Student: The target is a sporulation protein from Ruminococcus sp., or possibly one domain of it: MIAVNQKPIFADRIELSGNTDIYFDRCRRLLECTDMLMLLEAGGHRIAVWGHSLSASDYSSSGLHISGEIRAIEFDGGL

The starting binder is a nanobody, numbered sequentially along its chain: DVQLVESGGGLVQPGGSLRLSCAASESIVRRYSLAWYRQGPGEQRELVAVILTDDITNYADSVKGRFTISRDNAKNMVYLLMSNLRPEDTAVYYCNRAGIPPWGQGTQVTVSS

The predicted pose of the binder on its target:
């Protein structure tokens, strides 16, 4: 086995467009999906997206899009 | 070890009021958004009220205008004031941090004439 020295890439990229759209490059699981709360696992974190009129789309092994009125994004360390 | 302990449930007539309490064993009330869930007989648990860390609140349509969630960070308490109760509000009520175990034992609310 060869250890390869590399720059750390911790790129669970999360893109927030205003307060209406959030995009996750990777989403391991969507645990709760309601108009008030989206709960997901991504990047080794449990992530809660709180808001109003939330909906989820494009959920796949390669990402997740949440739209609506996003009020808070909370990270619960480690899974 | 973090616990959320619900209390304040009981038997009440339609149109009545109750205040539920949720005590945290640590200062998680200050650090996280908190929610009340309920589970009626034979039903799945549903989210009914949310309070964010900045005290903005949100409610399921079925309880808007009747239920009020609040928090007291100094006492590590969250409350649910329920008014104008209806038979369909009968459920075990749970306080939780985003729908993830462990769940408390809950507190039973029964609305019956």
């Amino acid at each position: 086995m060869i250890a390869v020295n590399q720059k750390p890439i911790f790129a669970d990229r999360i893109e927030l467009s205003g307060n209406t759209d959030i995009y996750f490059d990777r989403c391991r699981r969507l645990l709760e999906c309601t108009d008030m709360l989206m709960l997901l696992e991504a990047g080794g974190h449990r992530i809660a997206v709180w808001g109003h009129s939330l909906s989820a789309s494009d959920y796949s092994s390669s990402g997740l899009h949440i739209s609506g009125e996003i009020r808070a994004i909370e990270f619960d360390g480690g899974l | 070890d973090v616990q959320l302990v619900e209390s304040g449930g009981g038997l009440v007539q339609p149109g009545g009021s109750l205040r539920l309490s949720c005590a945290a064993s640590e200062s998680i009330v200050r650090r996280y958004s908190l929610a009340w869930y309920r589970q009626g007989p034979g039903e799945q648990r549903e989210l009914v009220a949310v309070i964010l860390t900045d005290d903005i609140t949100n409610y399921a349509d079925s309880v808007k205008g009747r239920f009020t969630i609040s928090r007291d960070n100094a006492k590590n308490m969250v409350y649910l004031l329920m008014s104008n109760l209806r038979p369909e509000d009968t459920a075990v009520y749970y306080c939780n941090r985003a729908g993830i175990p462990p769940w408390g034992q809950g507190t039973q609310v029964t609305v019956s004439s």

All structures and outcomes here are computed predictions, not experimental measurements.

Does the variant with binder mutations L52S and G99S lose affinity for the target?

Tutor: Yes, predicted affinity falls, and no reliable pose emerges. Binder Leu52, in CDR2, lies against target Trp50 and Arg71, while Gly99, in CDR3, only grazes target Glu32. Serine may offer too little nonpolar surface at 52, but either mutation could be responsible.

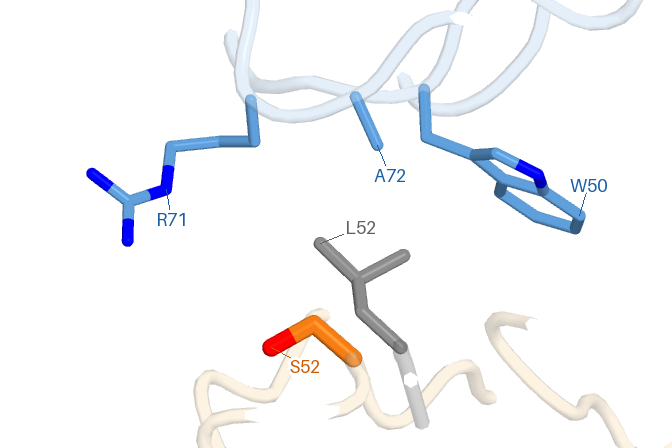
L52S beside target Trp50, Arg71 and Ala72, with the old side chain gray, the new one orange and target residues blue. Here and below, any dashes link polar atoms that lie close in one sampled model; the discussion ignores those that don't recur across predictions.

Student: How would you characterise the impact of S33G on the bound state?

Tutor: The modelled complex is greatly destabilised, with no dependable pose. Binder Ser33, in CDR1, touches target Trp50 and hydrogen-bonds to target Glu74 through both side chain and backbone. Glycine removes the side chain and may loosen the loop.

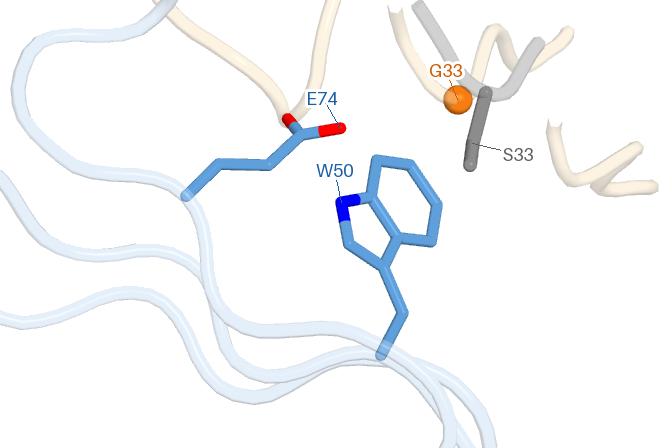
S33G with target Trp50 and Glu74.

Student: Judge the S33R variant: does binding drop?

Tutor: Yes, predicted binding drops sharply, leaving the pose uncertain. Arginine could in principle pair with target Glu74, but is probably too bulky for serine's place beside target Trp50.

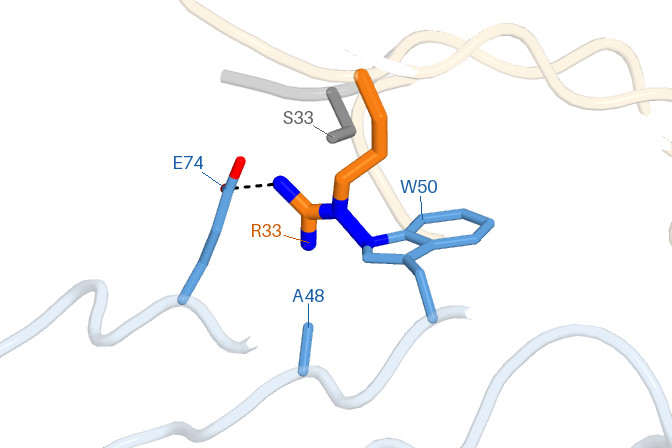
S33R with target Ala48, Trp50 and Glu74.

Student: True or false: S33I strengthens binding.

Tutor: False; computed binding is far weaker, again without a trustworthy pose. Isoleucine's branched bulk may crowd target Trp50 and Glu74.

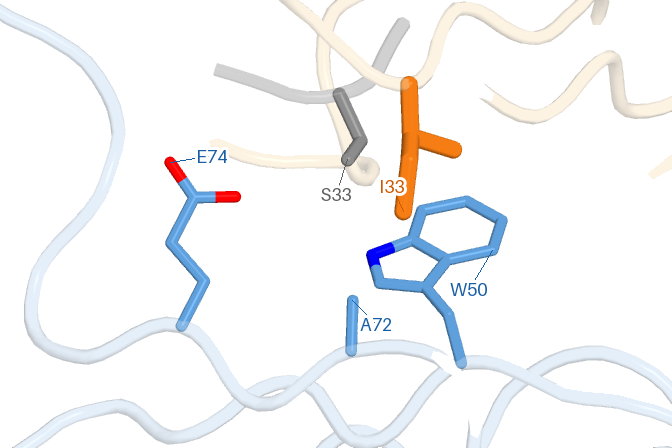
S33I with target Trp50, Ala72 and Glu74.

Student: Are N58L and G99R together likely to hurt the interaction?

Tutor: No, they are predicted to help, and this becomes the running best. In CDR2, binder Asn58 hydrogen-bonds to target His52 and the backbone of target Gly51; leucine trades those bonds for packing against both residues and target Trp50. Binder Arg99 forms a salt bridge with target Glu32, although binder Tyr37 loses its hydrogen bond there. Binder Ser33 also gives up its Trp50 contact and backbone bond. Neither mutation can take the credit alone.

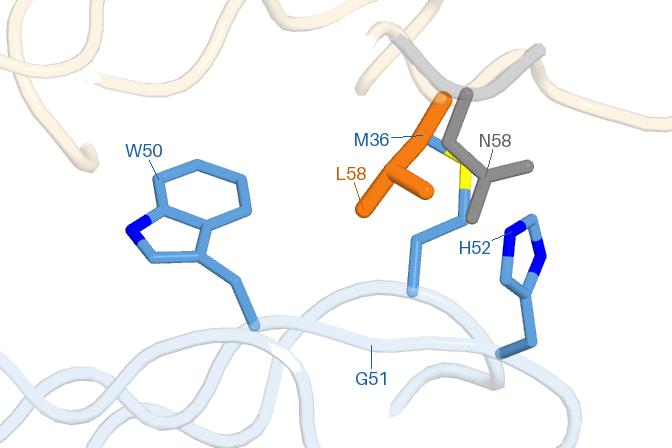
N58L with target Met36, Trp50, Gly51 and His52.

Student: Does the variant with Y32G and L58T lose affinity?

Tutor: Yes, predicted affinity is lost against the running best. Binder Tyr32, in CDR1, rests on target Gly77, Gly78 and Leu79, whereas glycine scarcely reaches the target. Binder Thr58 hydrogen-bonds to target His52 but leaves target Trp50 and Gly51. Either loss could matter.

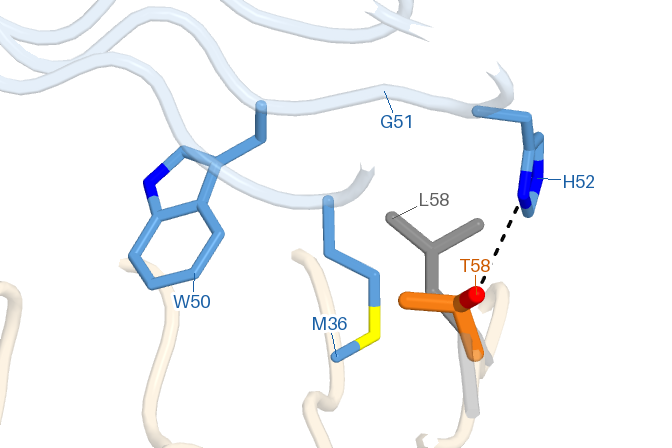
L58T with target Met36, Trp50, Gly51 and His52.

Student: What does A35L do to the bound state?

Tutor: It is predicted to destabilise it severely, and no convincing pose remains. Binder Ala35, in CDR1, only brushes target Trp50, but that need not mean there is room for leucine.

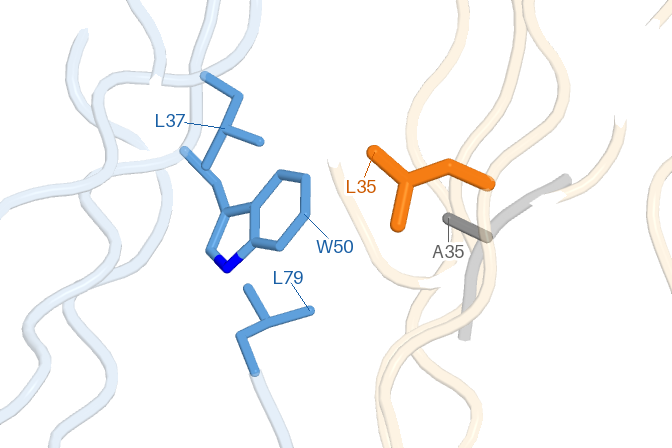
A35L with target Leu37, Trp50 and Leu79.

Student: Judge Y32F: does binding drop?

Tutor: No, predicted binding holds about steady, so Tyr32 stays. Phenylalanine loses the hydrogen bond to the backbone of target Leu79 and most of the packing nearby, suggesting that these contacts contribute little.

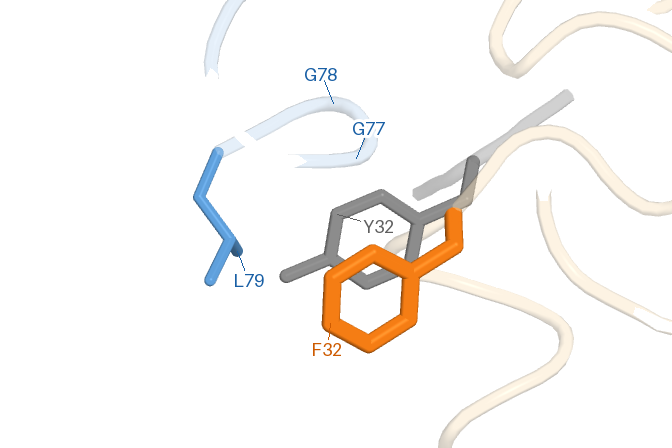
Y32F with target Gly77, Gly78 and Leu79.

Student: True or false: I56W strengthens binding.

Tutor: False; modelled binding is essentially unchanged, and the mutation is not kept. Isoleucine and tryptophan both lean on target Arg71 from this CDR2 position, so the extra bulk apparently adds little.

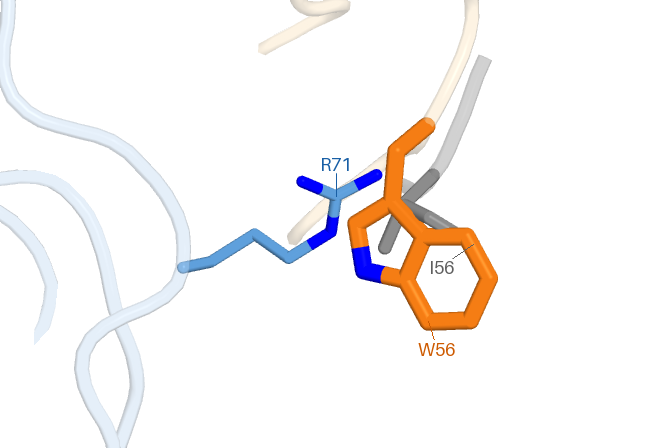
I56W with target Arg71.

Student: Would L58D with Y59L hurt the interaction?

Tutor: Yes, the prediction is that it does. Binder Asp58 hydrogen-bonds to target His52 and touches target Met36, but forfeits leucine's packing on target Trp50 and Gly51. CDR2 position 59 only skims Met36 with either residue. That points tentatively to the aspartate.

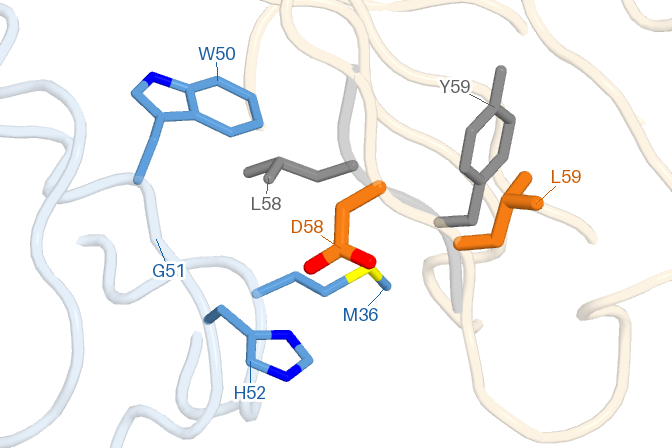
L58D and Y59L with target Met36, Trp50, Gly51 and His52.

Student: Does the variant with A35D and L58I lose affinity?

Tutor: Yes, expected affinity plunges and the pose is unresolved. Aspartate at 35 may bury a charge near target Trp50, while isoleucine at 58 may fit target Gly51 and His52 poorly. Their effects cannot be separated.

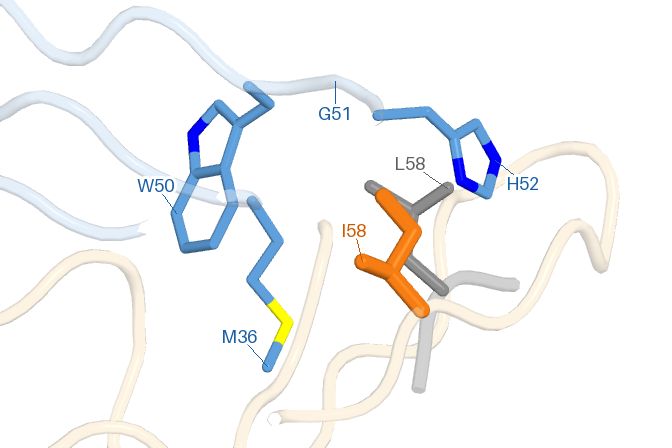
L58I with target Met36, Trp50, Gly51 and His52.

Student: How does L52E affect the bound state?

Tutor: It is heavily destabilised in the prediction, with no settled pose. Binder Leu52 covers part of target Trp50, and a carboxylate probably suits that ring poorly, even with target Arg71 nearby.

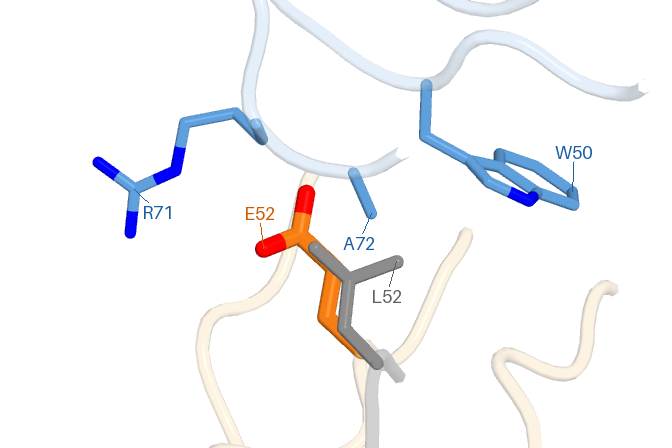
L52E with target Trp50, Arg71 and Ala72.

Student: Judge L52I with R99V: does binding drop?

Tutor: No, computed binding stays about level, and the running best stands. Binder Ile52 keeps the contact with target Trp50 and adds target Ala72. Binder Val99 loses the salt bridge but nestles against target Glu32 and Leu39. Added packing may offset the missing charge pair.

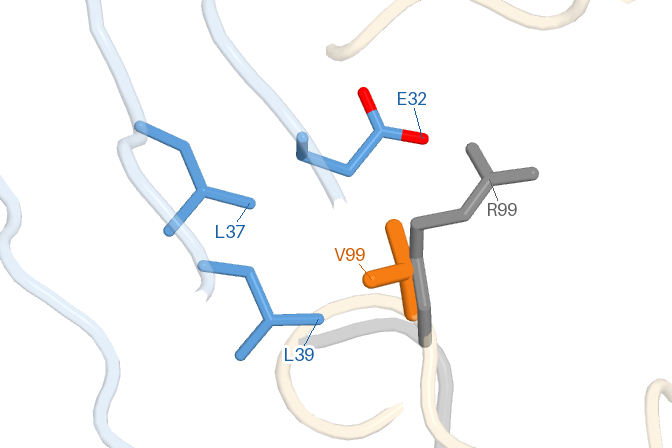
R99V with target Glu32, Leu37 and Leu39.

Student: True or false: S33M strengthens binding.

Tutor: False; predicted binding gets weaker. Methionine presses against target Trp50 and Glu74 but lacks serine's hydrogen bond to Glu74. It is probably too large for this spot.

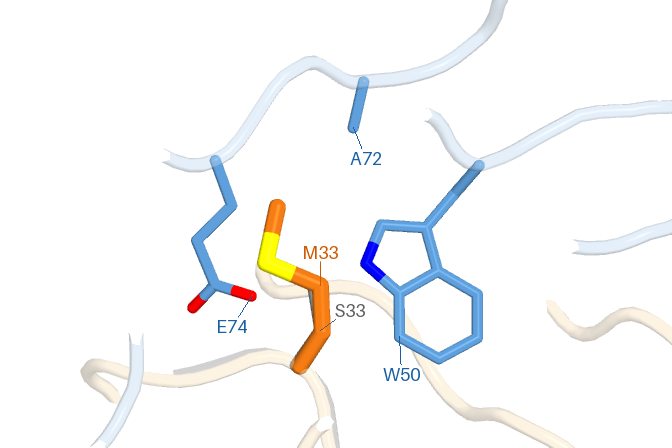
S33M with target Trp50, Ala72 and Glu74.

Student: Is S33T likely to hurt the interaction?

Tutor: No, it is expected to stay much the same, so threonine is not adopted. It keeps a hydrogen bond to target Glu74 and touches target Trp50, apparently being just small enough to fit.

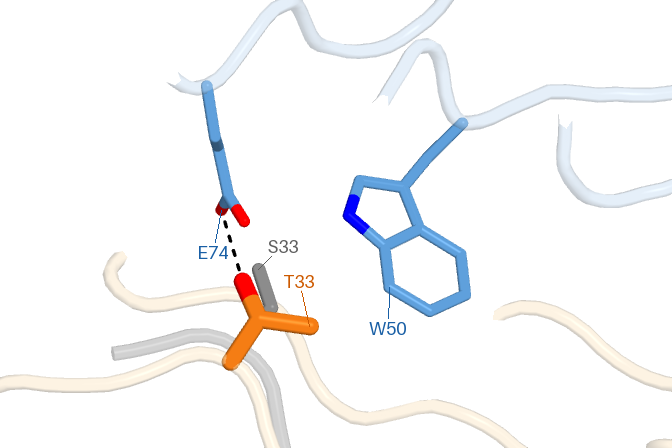
S33T with target Trp50 and Glu74.

Student: Does the S33A variant lose affinity?

Tutor: No, it gains predicted affinity and becomes the running best. Alanine sits against target Trp50, and its backbone hydrogen-bonds to target Glu74; binder Ala98 also picks up target Leu37. The hydroxyl thus seems dispensable. A methyl group may provide the packing that glycine lacks without the crowding of larger residues.

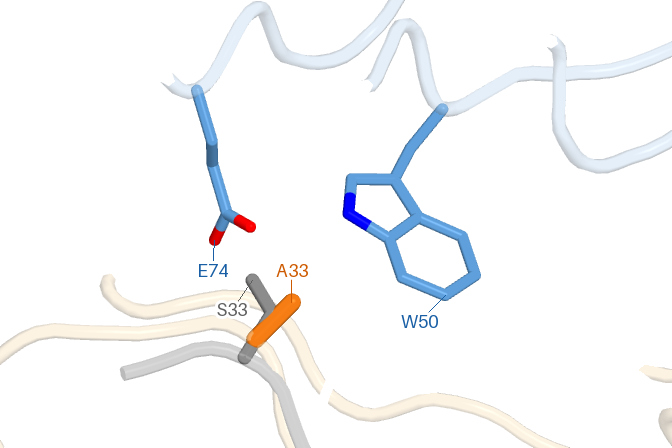
S33A with target Trp50 and Glu74.

Student: What is the impact of L58N on the bound state?

Tutor: The modelled complex is stabilised, giving a new running best. Leucine only packs against target Gly51 and His52, whereas the restored asparagine hydrogen-bonds to the Gly51 backbone and contacts target Met36 and His52. Binder Asp54 also regains a salt bridge with target Arg71. This suggests that the earlier paired gain came from G99R, though the background now includes Ala33.

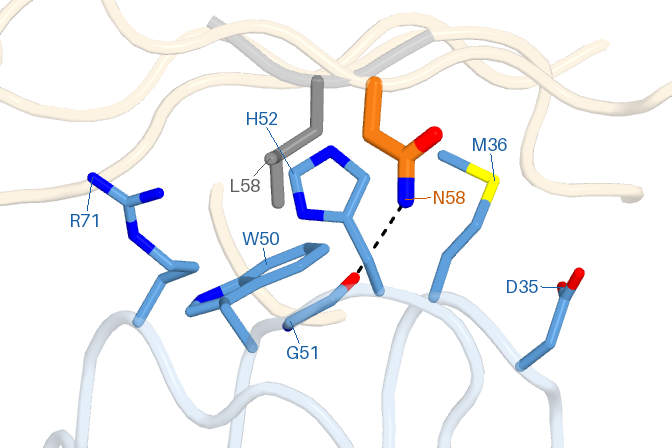
L58N with target Asp35, Met36, Trp50, Gly51, His52 and Arg71.

Student: Judge I100K: does binding drop?

Tutor: Yes, predicted binding falls steeply, and no credible pose is found. Binder Ile100, in CDR3, rests against target Asp76, which might seem to invite lysine. Repulsion from nearby target Arg46 is possible, but the contacts do not settle the cause.

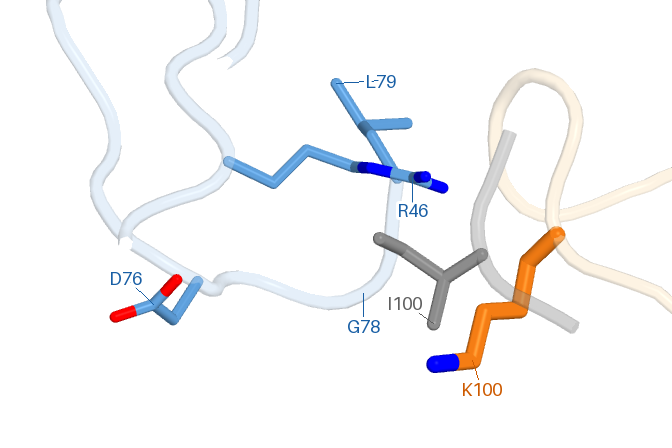
I100K with target Arg46, Asp76, Gly78 and Leu79.

Student: True or false: T53L with I56D strengthens binding.

Tutor: True, predicted binding improves, and both are kept. Binder Ile56 merely touches target Arg71, while aspartate forms a salt bridge with it and hydrogen-bonds to target His52. Binder Asn58 gains a bond to His52 as Thr57 loses one. CDR2 position 53 makes no steady target contact with either residue, so Asp56 is the likelier cause, though it is not tested alone.

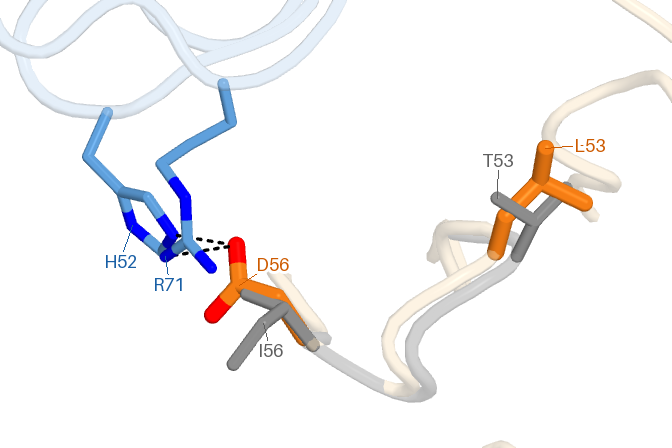
I56D and T53L with target His52 and Arg71.

Student: Which design is best overall?

Tutor: That last variant, carrying S33A, T53L, I56D and G99R. It has a confidently modelled interface and is predicted to bind far better than the start: DVQLVESGGGLVQPGGSLRLSCAASESIVRRYALAWYRQGPGEQRELVAVILLDDDTNYADSVKGRFTISRDNAKNMVYLLMSNLRPEDTAVYYCNRARIPPWGQGTQVTVSS

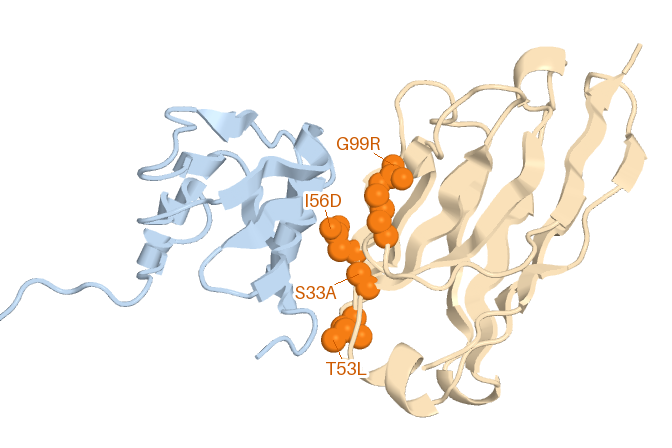
The whole final complex, with the target pale blue, the binder pale orange and side chains that differ from the start as orange spheres.

Student: What does this target want from a binder?

Tutor: The predictions favor compact nonpolar side chains around target Trp50, supplied by binder Ala33, Leu47, Val50, Leu52 and Ala98. Position 33 does best with alanine, whose backbone bonds to target Glu74, and tolerates serine or threonine.

Around that core, they favor matched polar partners: binder Asp54 and Asp56 for target Arg71, Asn58 for target Gly51 and His52, and Arg99 for target Glu32, although valine there is tolerated alongside Ile52. Binder Ile100 packs against target Arg46.

They disfavor glycine or bulky residues at binder position 33, enlarging Ala35, glutamate at 52 and lysine at 100.